# Reshaping a minibinder for an Aquimonas DP-EP protein

A phenylalanine in a loop, just after a histidine and a proline, is the landmark of this site on a DP-EP family protein from Aquimonas. The binder is a helical miniprotein of 93 residues.

Target sequence: MSQSISVSINGAFPDYGIAFSAEPSPVKQGKTETITYTMISRGFRIVGINVQRHPFDTSDQLTWAIPADQQSLILTDVNADPKQSIFCFEIVFSDTYGNQFSSKDPQVENDGIPPT

Starting binder: SEVDALKRIYDLADIREQLRFFRGLLRNYDRNIRETAAAIARVERAIARGPSEELRNLRAFHRAELARLRRLRRRVERRIRLFEEAEREKEAA

A model of the two together, with the target as the first chain:
């Protein structure tokens, strides 16, 4: 399964405004999803990600790649852990002058085993 | 109940660790909300000095970001309340 989110940037350094087309939907227990952030504003690159891992995530459930053109961030989320987890991260961008700036705390949520 | 499910999956030490993590997230959201509100105030002052479509679009971007941050903060708050209830019930047992 896959989710696609567009990233738009407006303004000028240091006060860029960043908009996302959606928040990621939670990933259900036992599922693997690809979440792709795509830059749709001209003059910006995706250069990194800072992930704040949930304290119980010992199994590398969330991994990522940035293709060479630096126009997308591809997250792969494998929800194998019975405990619920939340991955908070900042996406790091660069403008044409090399100024770096970050998104403010998008989340990916992994659902736990449903209550019975 | 959702609280009962948490109690089955998480022991008391796990619940406390989870709460520490979520409370840290709330502090990050509060900082980011303040910074975004300040950015809106700066843009609004610039609009007052000289309105432009560029400035109005930038304001809209910051307003959307503020709304997003507030929604995400509310989700974390709800989780804190659930884990606090689970903590209380496990401590009482």
């Amino acid at each position: 399964m896959s989710q696609s989110i567009s990233v738009s940037i407006n303004g000028a350094f240091p006060d860029y405004g960043i908009a996302f087309s959606a928040e990621p939907s939670p990933v259900k227990q036992g599922k693997t999803e690809t979440i792709t952030y795509t830059m749709i504003s001209r003059g910006f690159r995706i250069v990194g990600i800072n992930v704040q891992r949930h304290p119980f995530d010992t199994s590398d459930q969330l991994t990522w790649a940035i293709p060479a053109d630096q126009q997308s961030l591809i997250l792969t989320d494998v929800n194998a852990d019975p405990k619920q987890s939340i991955f908070c991260f900042e996406i790091v961008f660069s403008d044409t002058y090399g100024n770096q700036f970050s998104s403010k705390d998008p989340q990916v949520e992994n659902d736990g085993i449903p209550p019975t | 109940s959702e609280v009962d499910a948490l109690k089955r999956i998480y022991d008391l030490a796990d619940i406390r660790e989870q709460l520490r993590f979520f409370r840290g997230l709330l502090r990050n959201y509060d900082r980011n909300i303040r910074e975004t509100a300040a950015a809106i105030a700066r843009v609004e002052r610039a609009i007052a000095r000289g309105p432009s479509e560029e400035l109005r679009n930038l304001r809209a971007f910051h307003r959307a970001e503020l709304a997003r941050l507030r929604r995400l903060r509310r989700r974390v708050e709800r989780r804190i309340r659930l884990f606090e209830e689970a903590e209380r019930e496990k401590e009482a047992a």

All structures and binding effects here are model predictions, and experiments might disagree with them. Each mutant is compared with the reference, the best design so far, and its changes are kept only if it outranks that design. Changed residues belong to the binder, and their contact partners to the target.

## 1. F21L, R75K, F83H

Q: Phe21 rests on Gln52, His54 and Pro55, Arg75 pairs with Glu109, and Phe83 grazes Gln84. What do these changes do?

A: The modelled interaction gets weaker. Lys75 keeps the salt bridge and His83 has no steady partner. Leu21 misses Gln52, so the smaller side chain may cover this patch less well.

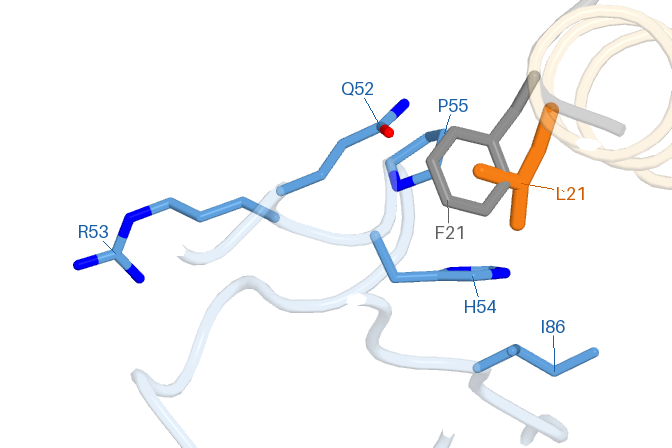
F21L near target Gln52, His54 and Pro55, with the old side chain gray, the new one orange and target residues blue. These views use one predicted model apiece and draw its polar contacts as dashes; only those that persist from model to model count as bonds in the text.

## 2. Y10I, E65Q

Q: Tyr10 contacts Phe56 and Lys83 and hydrogen-bonds to the Gln84 backbone, while Glu65 lies against Lys104. Can both be replaced?

A: The predicted effect is strongly negative. No reliable binding pose emerges, so contacts cannot show whether the lost ring or the lost charge matters.

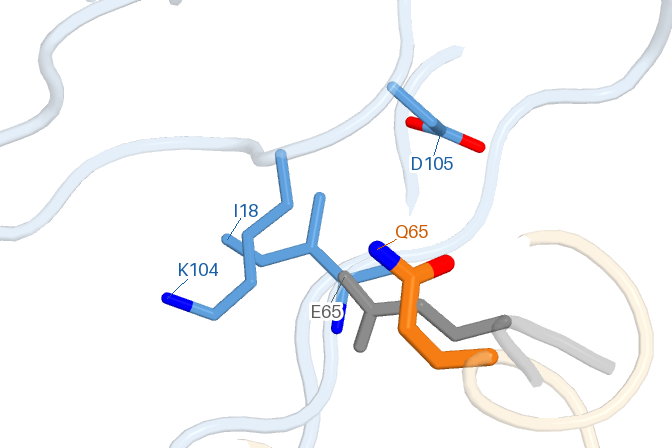
E65Q near target Ile18, Lys104 and Asp105.

## 3. Y29P, R68E

Q: Tyr29 meets Asp105 and hydrogen-bonds to Gln107; Arg68 pairs with Glu23 and contacts Phe20 and the Lys104 backbone. How does this mutant fare?

A: It ranks far lower, and its placement is uncertain. Proline may disrupt helix 2, and Glu68 may repel Glu23.

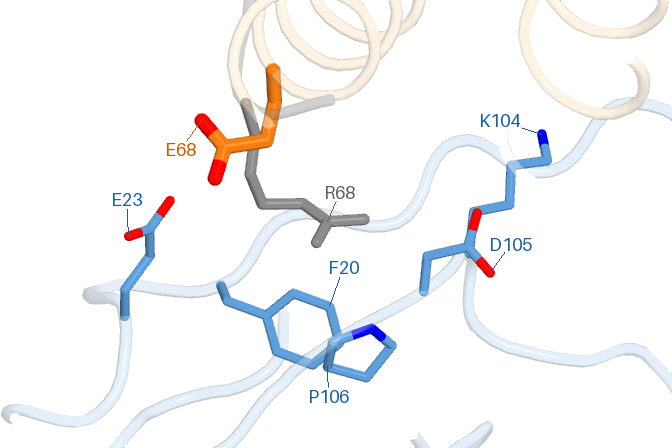
R68E near target Glu23, Lys104 and Asp105.

## 4. N32Y, L58A, F61N

Q: Asn32 contacts Lys104 and Asp105, Leu58 touches Gly11, and Phe61 spreads over Ser8 to Asn10 and Gly17 to Ala19. What follows?

A: The modelled interface improves, and this mutant becomes the reference. Tyr32 hydrogen-bonds to Glu90, Asn61 bonds to the Gly17 backbone, and Ala58 meets Asn10. Binder Glu54 also reaches Asn10 and Gly11. The new polar bonds may help, though no single change can be credited.

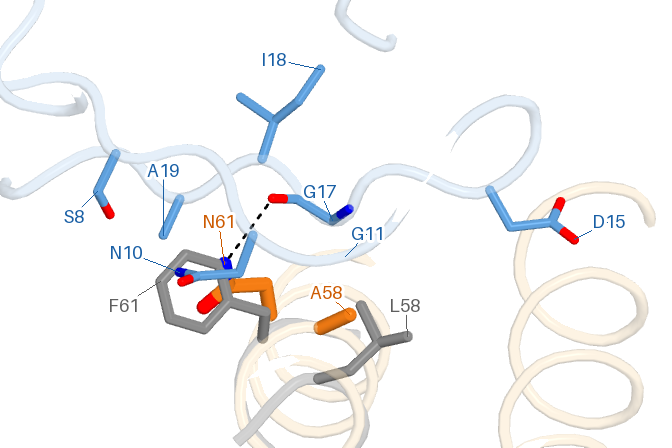
F61N and L58A near target Asn10, Gly11 and Gly17.

## 5. A58G, N61L, H62Y

Q: Ala58 touches Asn10, Asn61 bonds to the Gly17 backbone, and His62 to that of Asp15 and Tyr16. How do these replacements compare?

A: The modelled interaction gets much weaker. Tyr62 keeps its backbone bonds, but Leu61's side chain cannot make one and Gly58 hardly reaches the target. Together they may fit this edge poorly.

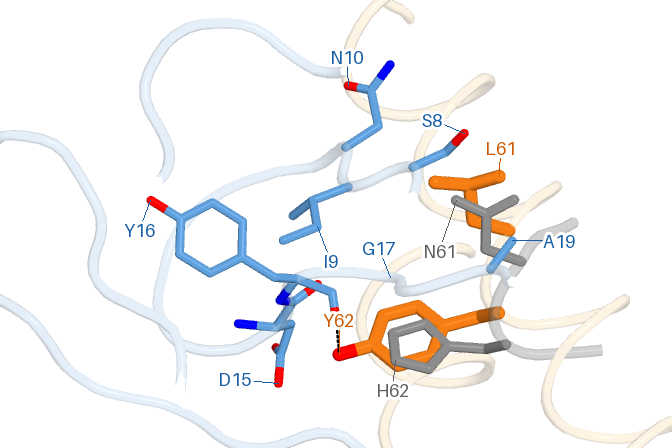
N61L and H62Y near target Asp15, Tyr16 and Gly17.

## 6. T36E, H62K

Q: Thr36 only brushes Lys104, while His62 bonds to the Asp15 and Tyr16 backbone. What does adding charges do?

A: It is predicted to be harmful. Glu36 finds no lasting partner, and Lys62 keeps the Tyr16 bond but loses the Asp15 bond and the Gly17 contact. A flexible chain may fit less neatly than the ring.

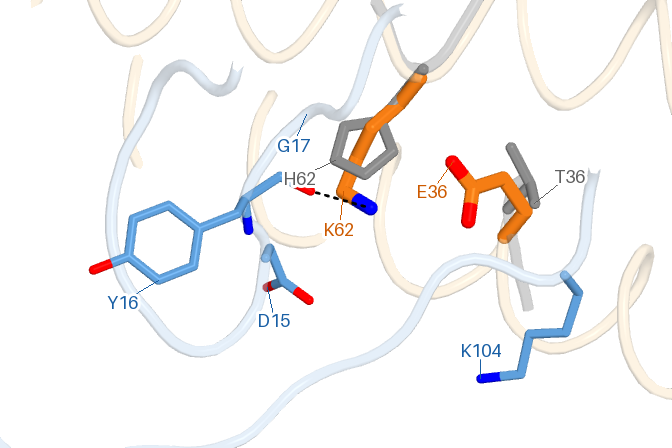
H62K and T36E near target Asp15, Tyr16, Gly17 and Lys104.

## 7. R42E, R79Y

Q: Arg42 pairs with Asp15, and Arg79 pairs with Glu109 beside Ile86. Are these arginines replaceable?

A: The modelled interface deteriorates sharply. Tyr79 hydrogen-bonds to Gln84, but both salt bridges vanish. Glu42 makes no steady contact, plausibly because Asp15 repels it.

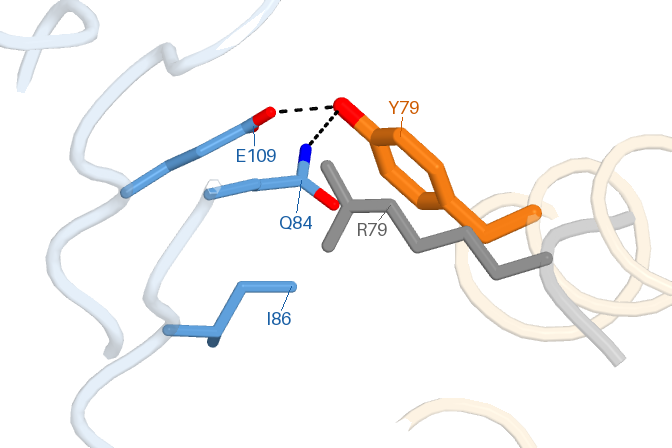
R79Y near target Gln84, Ile86 and Glu109.

## 8. E35L, R79G

Q: Glu35 skims Lys104, and Arg79 contacts Ile86 and Glu109. What happens here?

A: The pair is predicted to be harmless but brings no gain. Leu35 stays marginal and Gly79 loses contact. Arg79 thus looks dispensable, which points to R42E in the previous mutant, unless tyrosine itself fits badly.

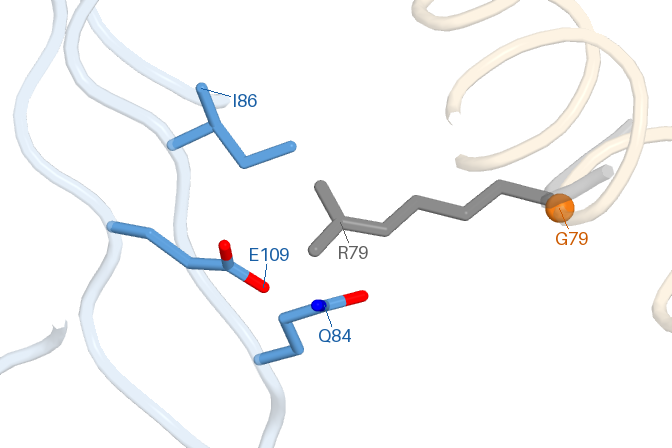
R79G near target Gln84, Ile86 and Glu109.

## 9. F21P, N61V

Q: Phe21 covers Gln52 and the His54 loop, and Asn61 bonds to Gly17. How do proline and valine do?

A: The mutant ranks far lower. Val61 still lies on Gly17 to Ala19, without the bond. Pro21 loses Gln52 and may distort helix 2, as binder Tyr10 and Asp14 both leave target Phe56.

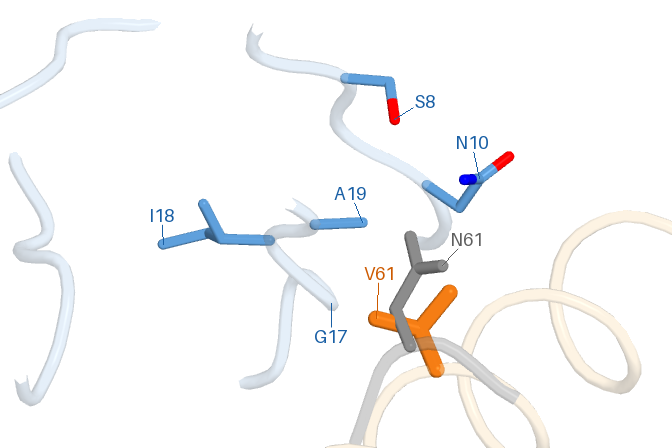
N61V near target Gly17, Ile18 and Ala19.

## 10. A5D, Q18I, F21I

Q: Ala5 touches Pro115, Gln18 hydrogen-bonds to His54 beside Phe56, and Phe21 reaches Gln52. What is the result?

A: The predicted effect is negative. Asp5 keeps its contact, but Ile18 loses the His54 bond and Ile21 falls short of Gln52. Either loss could loosen the hold on this loop.

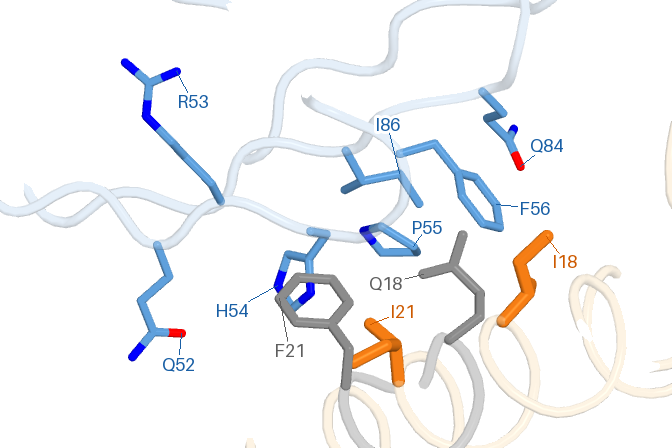
F21I and Q18I near target Gln52, His54, Pro55 and Phe56.

## 11. R42Y, R75Q

Q: Arg42 pairs with Asp15, while Arg75 now only grazes Gln107 and Glu109. Will neutral residues serve?

A: The modelled interaction becomes far weaker. Neither new residue holds a contact, and binder Glu54 leaves target Asn10 and Gly11. With Arg75 so peripheral, losing the Asp15 salt bridge is the likelier cause.

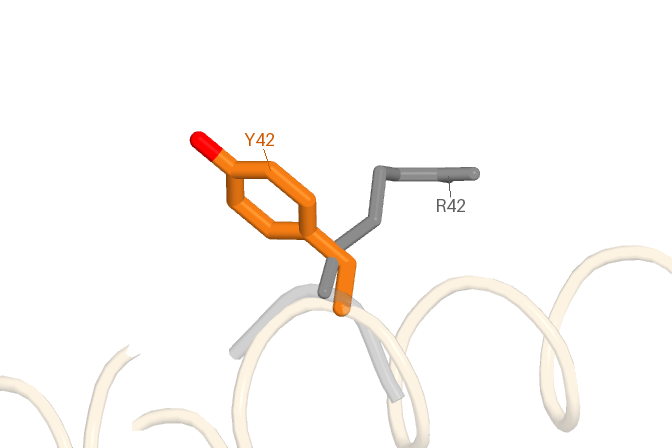
R42Y, with the old binder laid onto the new pose and no target residue close enough to draw.

## 12. Y32D, A58G, N61F

Q: Tyr32 bonds to Glu90, Ala58 meets Asn10, and Asn61 bonds to Gly17. What if all three change?

A: The ranking is about the same, so the reference stays. Asp32 sits near like-charged Asp105 and Gly58 makes little contact. However, Phe61 regains its broad footprint and binder Glu35 pairs with target Lys104, perhaps offsetting the lost bonds.

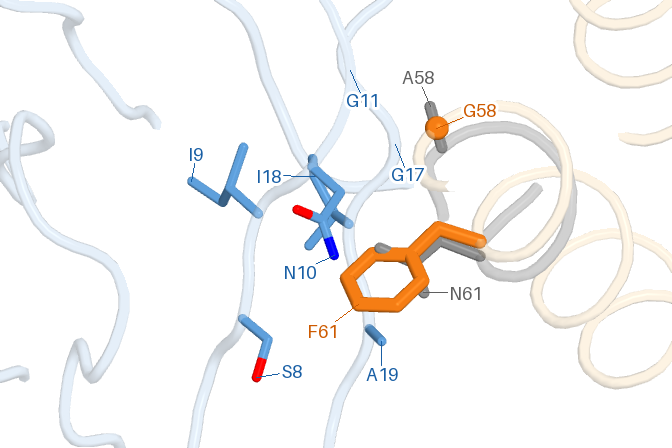
N61F and A58G near target Ser8 to Gly11 and Gly17 to Ala19.

## 13. D14E, E54S

Q: Asp14 touches Phe56 and pairs with Lys83; Glu54 touches Asn10 and bonds to the Gly11 backbone. What comes of lengthening one and shortening the other?

A: The modelled interaction gets stronger, making this the new reference. Glu14 keeps the same partners, while Ser54 bonds to Gly11 and adds a backbone-to-backbone hydrogen bond there. Serine may allow a closer approach, though Glu14 could also contribute.

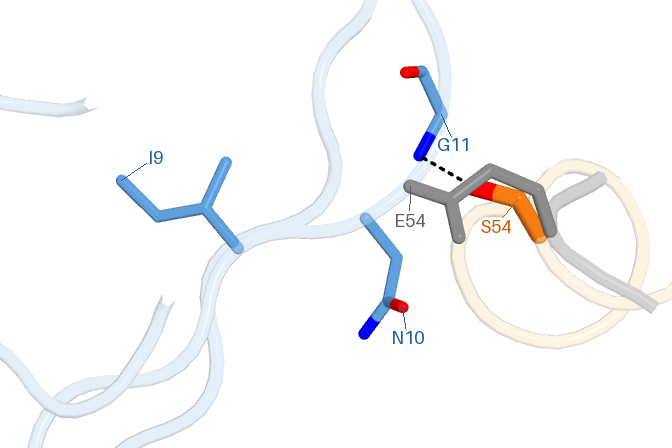
E54S near target Ile9, Asn10 and Gly11.

## 14. Y10F, A39S

Q: Tyr10 now leans only on Lys83, and Ala39 touches Asp15. Does removing one hydroxyl and adding another matter?

A: The predicted effect is roughly neutral, and neither change is kept. Phe10 contacts Phe56 and Lys83, suggesting that the ring suffices. Ser39 bonds to Asp15, which may merely replace a bond to water.

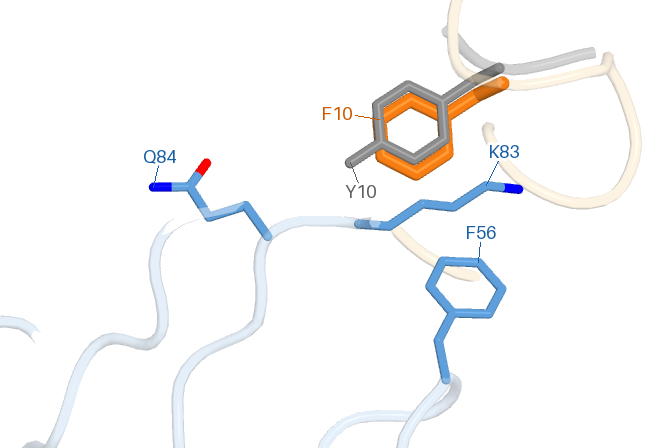
Y10F near target Phe56, Lys83 and Gln84.

## 15. Q18F, N61W, H62G

Q: Gln18 bonds to His54, while Asn61 and His62 bond to the backbone from Asp15 to Gly17. How does this trio perform?

A: The modelled interface deteriorates greatly. Phe18 touches His54 and Phe56, Trp61 meets only Asn10, and Gly62 has no steady partner. Losing the hydrogen bonds at all three positions probably outweighs the added rings.

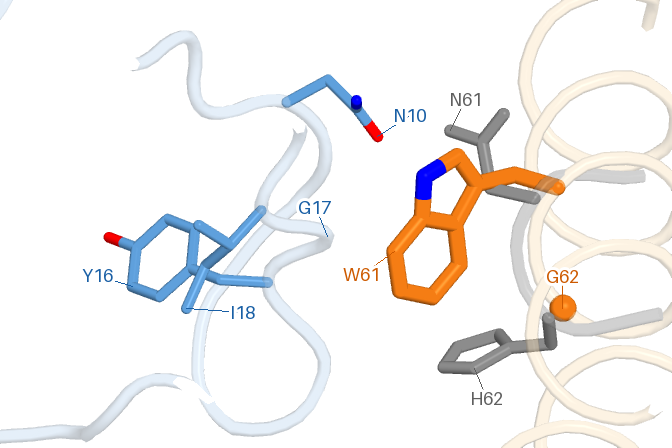
N61W and H62G near target Asn10, Tyr16, Gly17 and Ile18, with the old binder laid onto the new pose.

## 16. A39V, A58D, R79T

Q: Ala39 touches Asp15, Ala58 touches Asn10, and Arg79 now bonds to Gln84. Where does this mutant land?

A: It ranks much lower. Val39 still meets Asp15, Thr79 loses contact, and Asp58 scarcely reaches Asn10 or Gly11. Binder Arg42 and Ser54 also lose contacts, so extra bulk or charge may unsettle the fit around target Gly11 and Asp15.

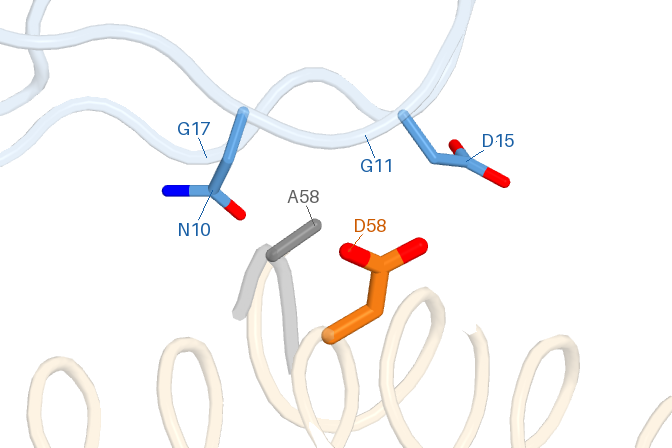
A58D near target Asn10, Gly11, Asp15 and Gly17.

## The best design

Mutant 13 ranks highest, with a confidently predicted interface. It carries D14E, N32Y, E54S, L58A and F61N.

Final binder: SEVDALKRIYDLAEIREQLRFFRGLLRNYDRYIRETAAAIARVERAIARGPSESLRNARANHRAELARLRRLRRRVERRIRLFEEAEREKEAA

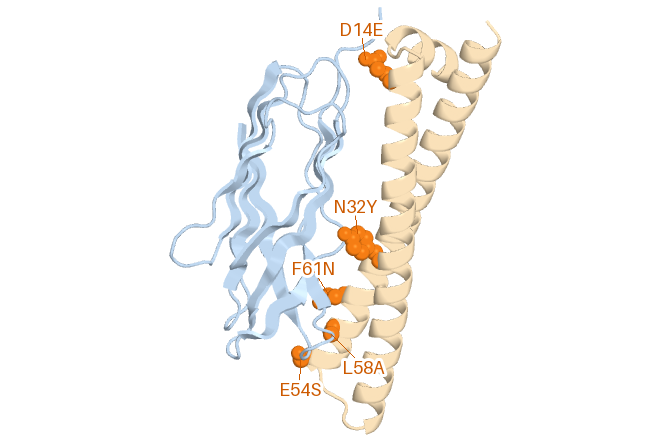
The final complex, with the target pale blue, the binder pale orange and side chains that differ from the start as orange spheres.

## What this target wants

Around target His54, Pro55 and Phe56, the predictions favor phenylalanine at binder position 21, hydrogen-bonding glutamine at 18 and an aromatic ring at 10, with an acid at 14 for target Lys83. They favor arginine at 42 and 68, facing target Asp15 and Glu23, and tyrosine at 29 and 32, reaching target Gln107 and Glu90.

Along target Asn10 to Gly17, they favor small residues at binder positions 54 and 58, and backbone hydrogen bonds from Asn61 and His62, although phenylalanine also serves at 61. Binder Arg79 appears optional.

The predictions argue against proline in helix 2, acids facing the target's acids, and swapping the backbone-binding residues for most hydrophobic ones. Because every mutant combines changes, each single-position preference remains an inference.